# Nanobody design against an NYN domain-containing protein

The target, an NYN domain-containing protein: MIVRNKEQRIVVLVDVQNLYYSAKNLYNSRINFKNLLKLAIQSRNLTRAIAYVIKSDINEKESDFFSAINEAGFEVKEKDLQIFPGGNKKGDWDVGIAMDAIRLGQKVDSVILISGDGDYIPVVNYLQQSLGCLVEIIAFGKTCSKNLIDIADSFTDIENFKKDLLFMKKDANHGYSLPRFTSPLSRNASHKPQLK

The starting nanobody, numbered sequentially along its chain: QVQLQESGGGLVQAGGSLRLSCAASGSTSSIDFTGWYRQAPGKQRELVAVIGGSETTYADSVKGRFTISRDNAKNTVYLQMDSLRPEDTAVYYCNAVRLSSPPQDYWGQGTQVTVSS

The predicted pose of the binder on its target:
């Protein structure tokens, strides 16, 4: 297991959409990003915390969501979502997160990647083998790539901290947006419904 | 690409039952979650039930009355709705999610369920 101490320099990188869809579909719940960051830091020396989000549409609920993440202590990086004919979404952060992990990994002892997506396995290997970083994964165990868990220096399963990290809509004052309309839902078939 | 087609909606008296079907076509082998959402007039779309792998998730308002199930041979997900109430009146949408980057989120056109008192 890895050794953690207060002098370790860390960076926290959050794949927000990966977590959002898992929390919603597994537990009908939302993420408490303030508590997530606190869990990730564990009294260590945080250099940067970056949350990567994809804008699907600009409305009150999405703005409240991004503001809540920023108020939790994350720098928010946004990328526009493109919806092509046929409903396919384009616009992902995979390469951007990987490049930031490499760039920032040169300056830290541990990279904390908060995502279950197995597409990060190559950058995890690079950080460990070429930069000598510890790579810590925080994700939902039920939807996390098993191979990603296997190669990580540490894996923290969000499902073991549901009380602290997950909340229902009725508790919206602990996270983002109150239970109200998420978006106009009567658009054409190419429309992607807004997340609550 | 994934296309979803709902069927089975209609008008039913309170206490009655309906079964909704969602037939999926296209690249369905990579789907992580399939489920049902509903939207009543003047309300936000809300989760009803979701199935993924061996896991099922239900909104509190439907637990014990609704059952989600899947037939992999037909690429079809069902929502059995029992003990229906007027409050269940809504457009019901099938949803499928692939946890890629970005997550892919597919929706059907919706099917109307109306529960008369």
């Amino acid at each position: 297991m890895i050794v953690r101490n207060k002098e370790q320099r860390i960076v926290v990188l959050v794949d927000v959409q990966n977590l959002y869809y898992s929390a919603k579909n597994l537990y009908n719940s939302r993420i408490n990003f303030k508590n997530l960051l606190k869990l990730a830091i564990q009294s260590r020396n945080l250099t940067r915390a970056i949350a990567y989000v994809i804008k699907s549409d600009i409305n009150e609920k999405e703005s409240d969501f991004f503001s809540a993440i920023n108020e939790a202590g994350f720098e928010v990086k946004e990328k526009d979502l493109q919806i092509f004919p046929g409903g396919n979404k384009k616009g992902d952060w995979d390469v951007g997160i990987a490049m930031d992990a490499i760039r920032l990994g040169q300056k830290v002892d541990s990279v904390i990647l908060i995502s279950g997506d197995g597409d990060y396995i190559p950058v995890v290997n690079y950080l460990q083998q070429s930069l000598g970083c510890l790579v810590e994964i925080i994700a939902f165990g039920k939807t996390c790539s098993k191979n990603l868990i296997d190669i990580a220096d540490s894996f923290t399963d969000i499902e073991n901290f549901k009380k602290d990290l997950l909340f229902m809509k009725k508790d919206a004052n602990h996270g983002y947006s109150l239970p109200r309309f998420t978006s106009p839902l009567s658009r054409n078939a190419s429309h992607k419904p807004q997340l609550k | 690409q994934v296309q979803l087609q709902e069927s089975g909606g209609g008008l039913v008296q309170a206490g009655g039952s309906l079964r909704l079907s969602c037939a999926a076509s296209g690249s369905t082998s990579s789907i992580d979650f399939t489920g049902w959402y509903r939207q009543a007039p003047g309300k936000q779309r809300e989760l009803v039930a979701v199935i993924g792998g061996s896991e099922t998730t239900y909104a509190d308002s439907v637990k014990g009355r609704f059952t989600i199930s899947r037939d992999n041979a037909k690429n079809t997900v069902y929502l059995q709705m029992d003990s229906l109430r007027p409050e269940d009146t809504a457009v019901y949408y099938c949803n499928a999610v692939r946890l890629s980057s970005p997550p892919q989120d597919y929706w059907g056109q919706g099917t109307q369920v109306t529960v008369s008192s």

All structures are computed, and every statement about binding rests on a prediction rather than a measurement.

## 1. L99T + D105H

This variant scores far below the parent, the starting nanobody. In the parent's CDR3, L99 rests against target T143 and D105 against target Y21. Threonine shortens a hydrophobic side chain and histidine removes a negative charge. Either could matter, but the variant cannot be placed reliably.

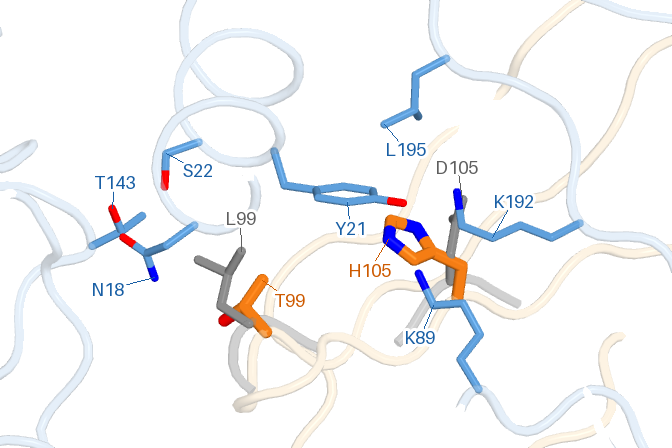
L99T + D105H near target Y21 and T143, with old side chains gray, new ones orange and target residues blue. Only one of the repeated predictions is pictured each time, with dashes for its possible hydrogen bonds; the description keeps to bonds found in a majority of the models.

## 2. T57D + P102S + Q104K

Predicted affinity decreases sharply. The parent's T57, in CDR2, hydrogen-bonds to the backbone of target N25 and L26, while its P102 and Q104 meet the target around K89. The new pose is uncertain, though aspartate plausibly fits poorly beside backbone carbonyls.

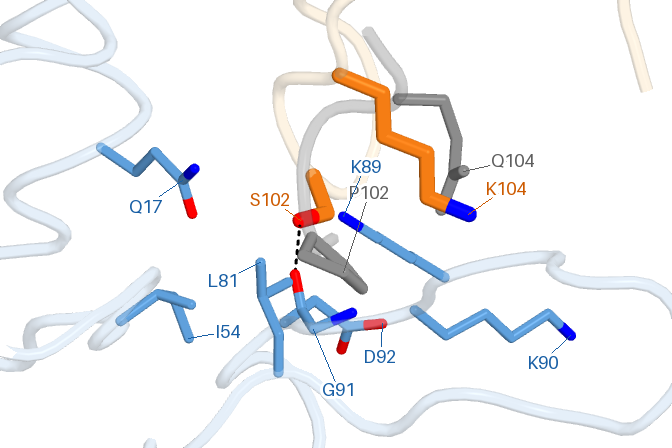
P102S + Q104K near target Q17 and K89 to D92.

## 3. F33T + S100N

The variant comes out far behind in the prediction, without a dependable pose. The parent's F33, in CDR1, covers target N25, L26 and T143, whereas its S100 only grazes target D117. Losing the aromatic ring is the likelier cause.

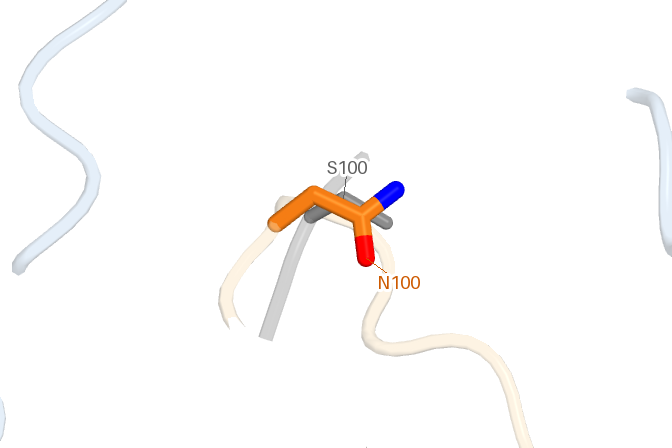
The binder around S100N, with no target residue close enough to draw.

## 4. T57S + S100N

This pair scores well below the parent. Serine keeps the hydroxyl of binder T57 but lacks the methyl that may seat it against target L26 and Y27. The placement is unreliable, and S100N could also be responsible.

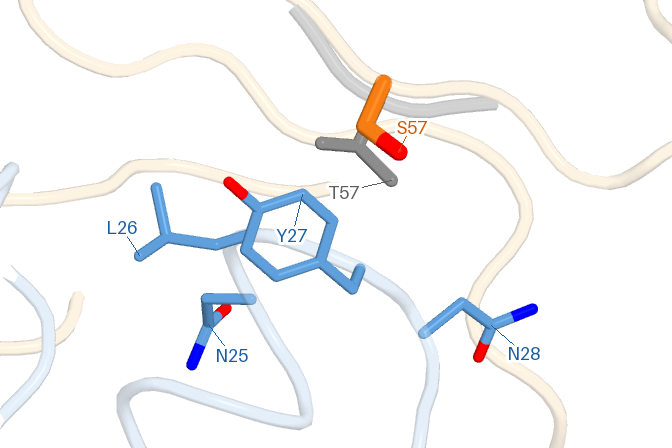
T57S beside target N25 to N28.

## 5. P102S + Q104P

Predicted affinity increases, and this variant becomes the parent. Binder P102 lay against target K89, K90 and D92; serine stays beside D92 and adds hydrogen bonds to target Q17 and the G91 backbone. Binder position 104 gives up its bond to the target K89 backbone and lies against Q17 and Y21.

As the pose shifts, binder P103 moves from Q17 and Y21 to target L81 and K89, and binder L99 reaches Y21. The new polar bonds may explain the gain, although neither edit is isolated.

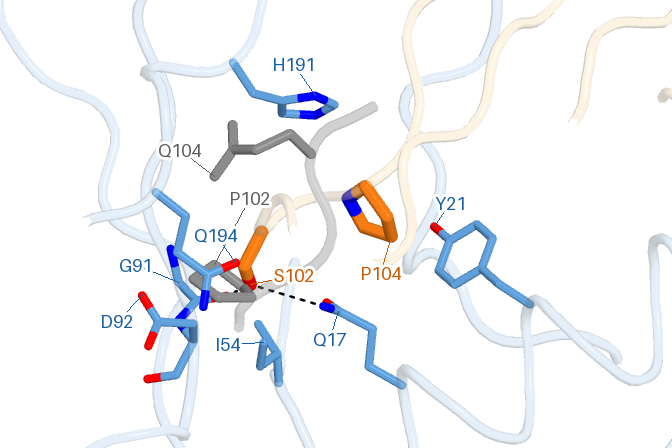
P102S + Q104P near target Q17, Y21, G91 and D92.

## 6. N95I + P103Q

The variant falls far behind in the prediction and has no trustworthy pose. Binder N95, at the base of CDR3, only brushes target N25, while binder P103 contacts target L81 and K89. Replacing the rigid proline could loosen the loop, and isoleucine could disturb its base.

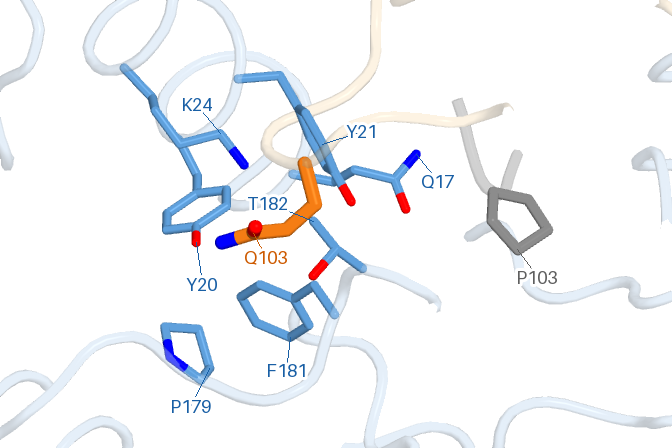
P103Q near target Q17, Y21 and K24.

## 7. N95V + S102T

Predicted affinity drops steeply. Threonine retains the hydroxyl of binder S102, but its branch may crowd target Q17 and G91. Binder N95 is again replaced by a hydrophobic residue, and the uncertain pose leaves both explanations open.

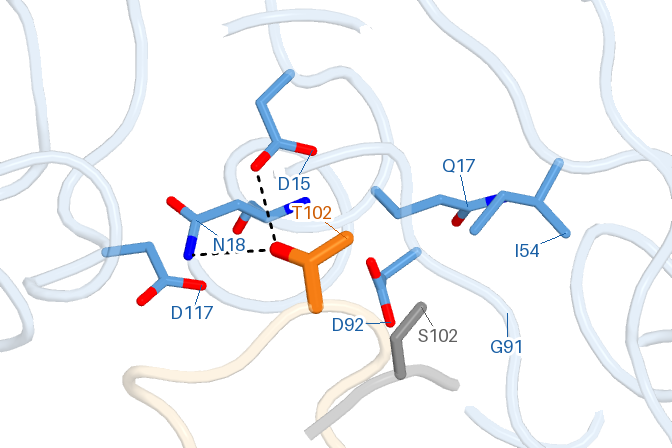
S102T near target Q17, G91 and D92.

## 8. A59L + D105E

This variant scores above the parent and replaces it. Binder D105 hydrogen-bonded to target Y21 and lay against it; the longer glutamate remains against the ring and forms a salt bridge with target K24. Binder position 59 only skims target N28 with either side chain, so the bridge is the more plausible source of the gain. The pose shifts, and binder V97 loses contact with Y21.

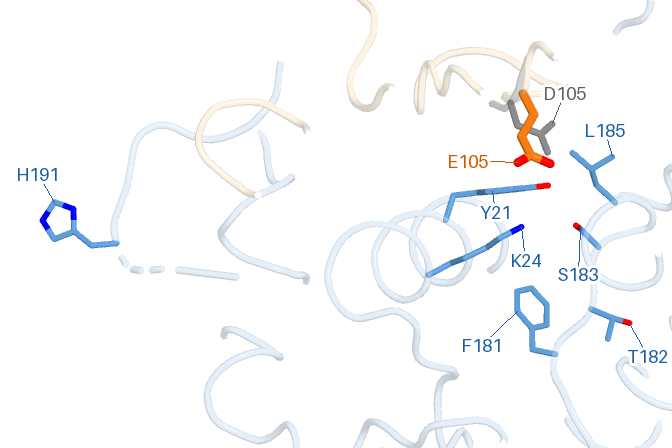
D105E beside target Y21 and K24.

## 9. E55K + S102Q + P104K

The variant comes out ahead in the prediction, and all three edits are carried forward. Binder K55 forfeits glutamate's salt bridge with target K142, but hydrogen-bonds to the target L26 backbone and adds contact with Y27. Binder Q102 preserves serine's bonds to target Q17 and G91 and fits more closely against G91. Binder K104, like proline, lies along target Q17 and Y21.

In the shifted pose, binder F33 reaches target S22 and binder V97 regains Y21. Binder L99 leaves Y21, P103 leaves target L81, and the S101 backbone loses a bond to Q17. No single edit can be credited.

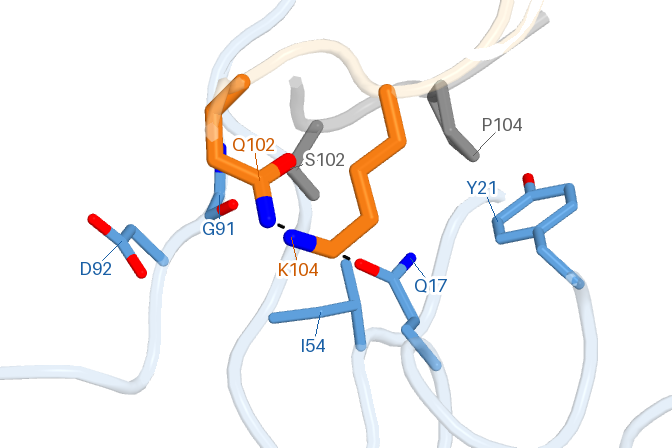
S102Q + P104K near target Q17, Y21, G91 and D92.

## 10. F33L + S100T

This pair scores far below the parent, with no credible placement. Leucine is hydrophobic but may not cover target S22, N25, L26 and T143 as the flat ring of binder F33 does. Binder S100 is marginal to target D117 and D119, though its edit could affect loop shape.

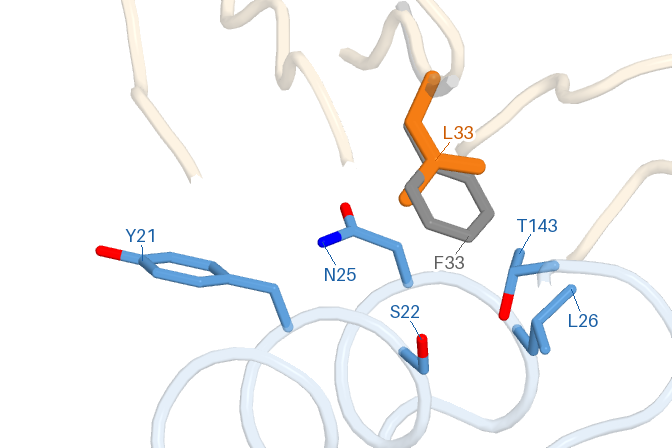
F33L near target S22, N25, L26 and T143.

## 11. G52L + V97K

Predicted affinity decreases greatly, and the pose is unresolved. Binder G52 lies at the edge of target L26, where leucine may lack room. V97K puts a long, charged side chain where the binder's compact valine meets target Y21, which may also be costly.

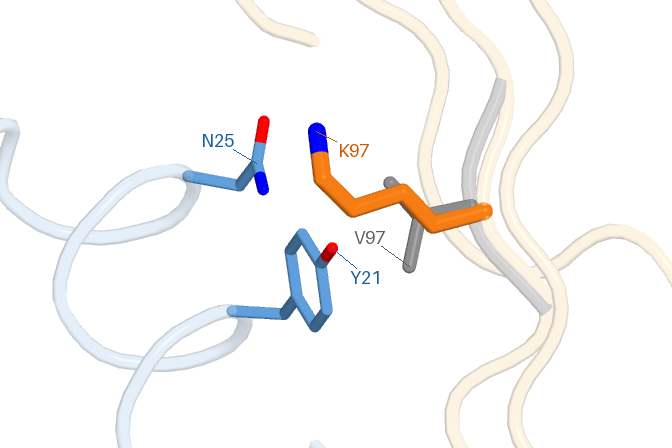
V97K beside target Y21 and N25.

## 12. F33Y + S100G

The variant finishes far behind in the prediction and cannot be positioned with confidence. Tyrosine keeps the ring of binder F33, but its hydroxyl may not fit among target S22, N25, L26 and T143. Glycine could also make CDR3 too flexible.

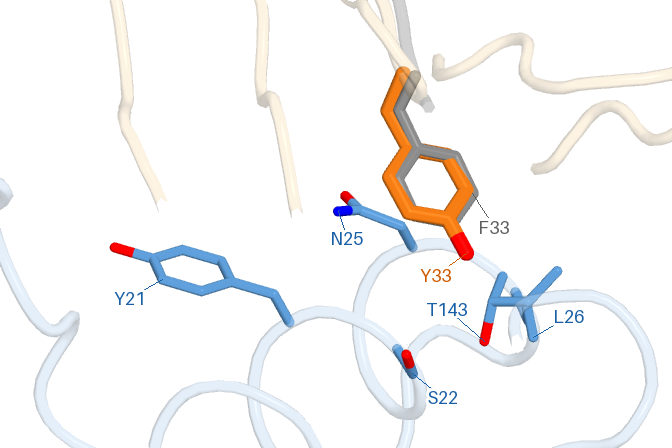
F33Y near target S22, N25, L26 and T143.

## 13. K55S + Q102V

This variant scores below the parent. Binder S55 loses lysine's bond to the target L26 backbone and hardly reaches L26 or K142. Binder V102 rests against target K90, G91 and D92 in a shifted pose, but lacks glutamine's bonds to Q17 and G91. Lost hydrogen bonding at either site could explain the decline.

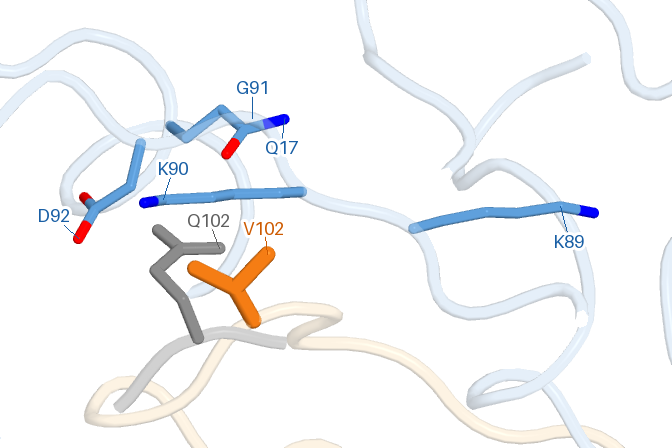
Q102V near target Q17, K90, G91 and D92.

## 14. V50L + L59T

Predicted affinity falls by a wide margin. Binder V50 sits against target N25, where leucine may be too large, while binder L59 has little contact with target N28. No reliable pose is available to confirm a cause.

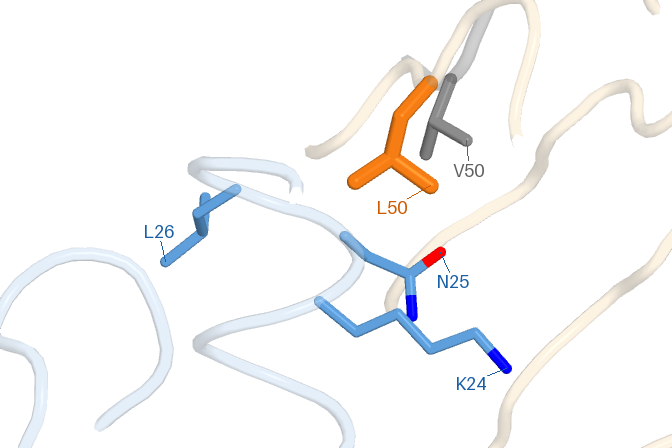
V50L beside target K24, N25 and L26.

## 15. V50I + G52P

The variant scores far below the parent. Binder I50 still meets target N25, while binder position 52 goes from grazing target L26 to grazing T143. The pose shifts, separating the binder's framework residues Y37 and L47 from target K24 and N28 and breaking the bond from binder K55 to L26. Extra bulk or a proline-constrained backbone may displace CDR2.

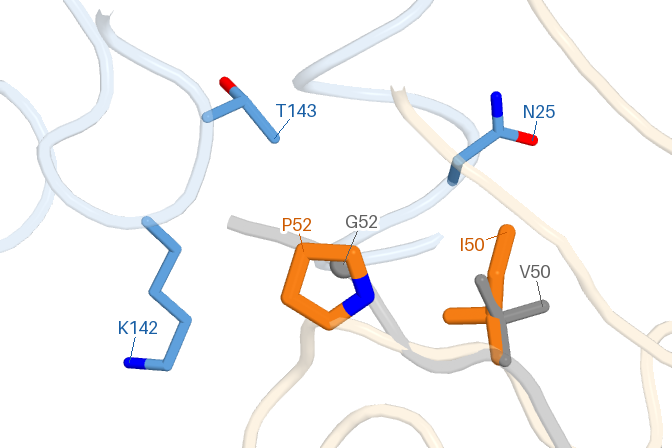
V50I + G52P near target N25, K142 and T143.

## 16. V97M + E105R

This pair comes out far behind in the prediction, with its pose in doubt. Arginine reverses the charge of binder E105, probably replacing the salt bridge to target K24 with repulsion. Methionine may also overfill the space binder V97 occupies against target Y21.

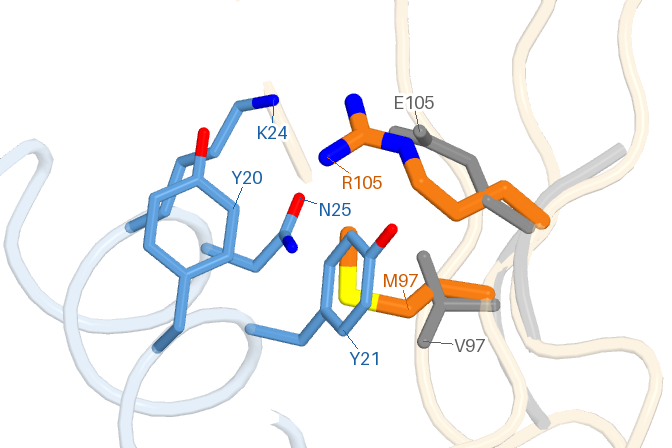
V97M + E105R near target Y21, K24 and N25.

## What the predictions favor

The best design is variant 9, which carries E55K + A59L + P102Q + Q104K + D105E relative to the start. It scores far above the starting nanobody, and its interface is predicted with confidence.

Its sequence: QVQLQESGGGLVQAGGSLRLSCAASGSTSSIDFTGWYRQAPGKQRELVAVIGGSKTTYLDSVKGRFTISRDNAKNTVYLQMDSLRPEDTAVYYCNAVRLSSQPKEYWGQGTQVTVSS

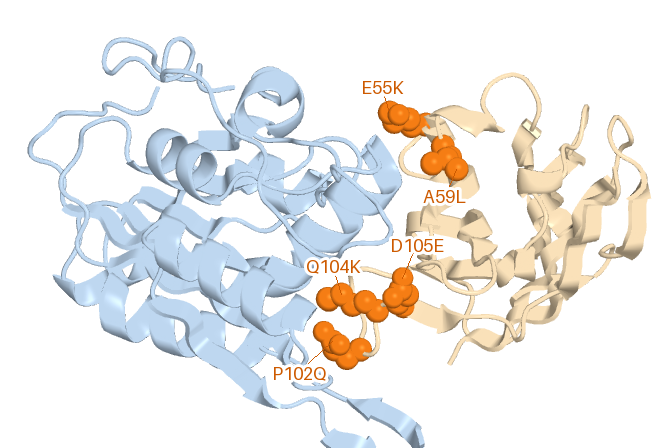
The final complex, with the target pale blue, the binder pale orange and side chains that differ from the start as orange spheres.

The modelled interface centers on the target helix containing Y21 to Y27. The predictions favor phenylalanine at binder position 33 and compact valines at 50 and 97 against this helix, with L99 against target T143. Binder T57 and K55 supply hydrogen bonds to the helix backbone. In the framework, Y37 meets target K24 and N25, L47 meets N28, and Q44 bonds to K61.

In CDR3, the favored residues are an unbranched hydrogen-bonding side chain at 102 for target Q17 and G91, proline or lysine at 104 along Y21, and glutamate at 105 to reach K24.

The predictions discourage replacing binder F33, T57 or P103, enlarging positions 50, 52 or 97, making 95 hydrophobic, or placing a positive charge at 105. Because every variant combines edits, these preferences remain inferences.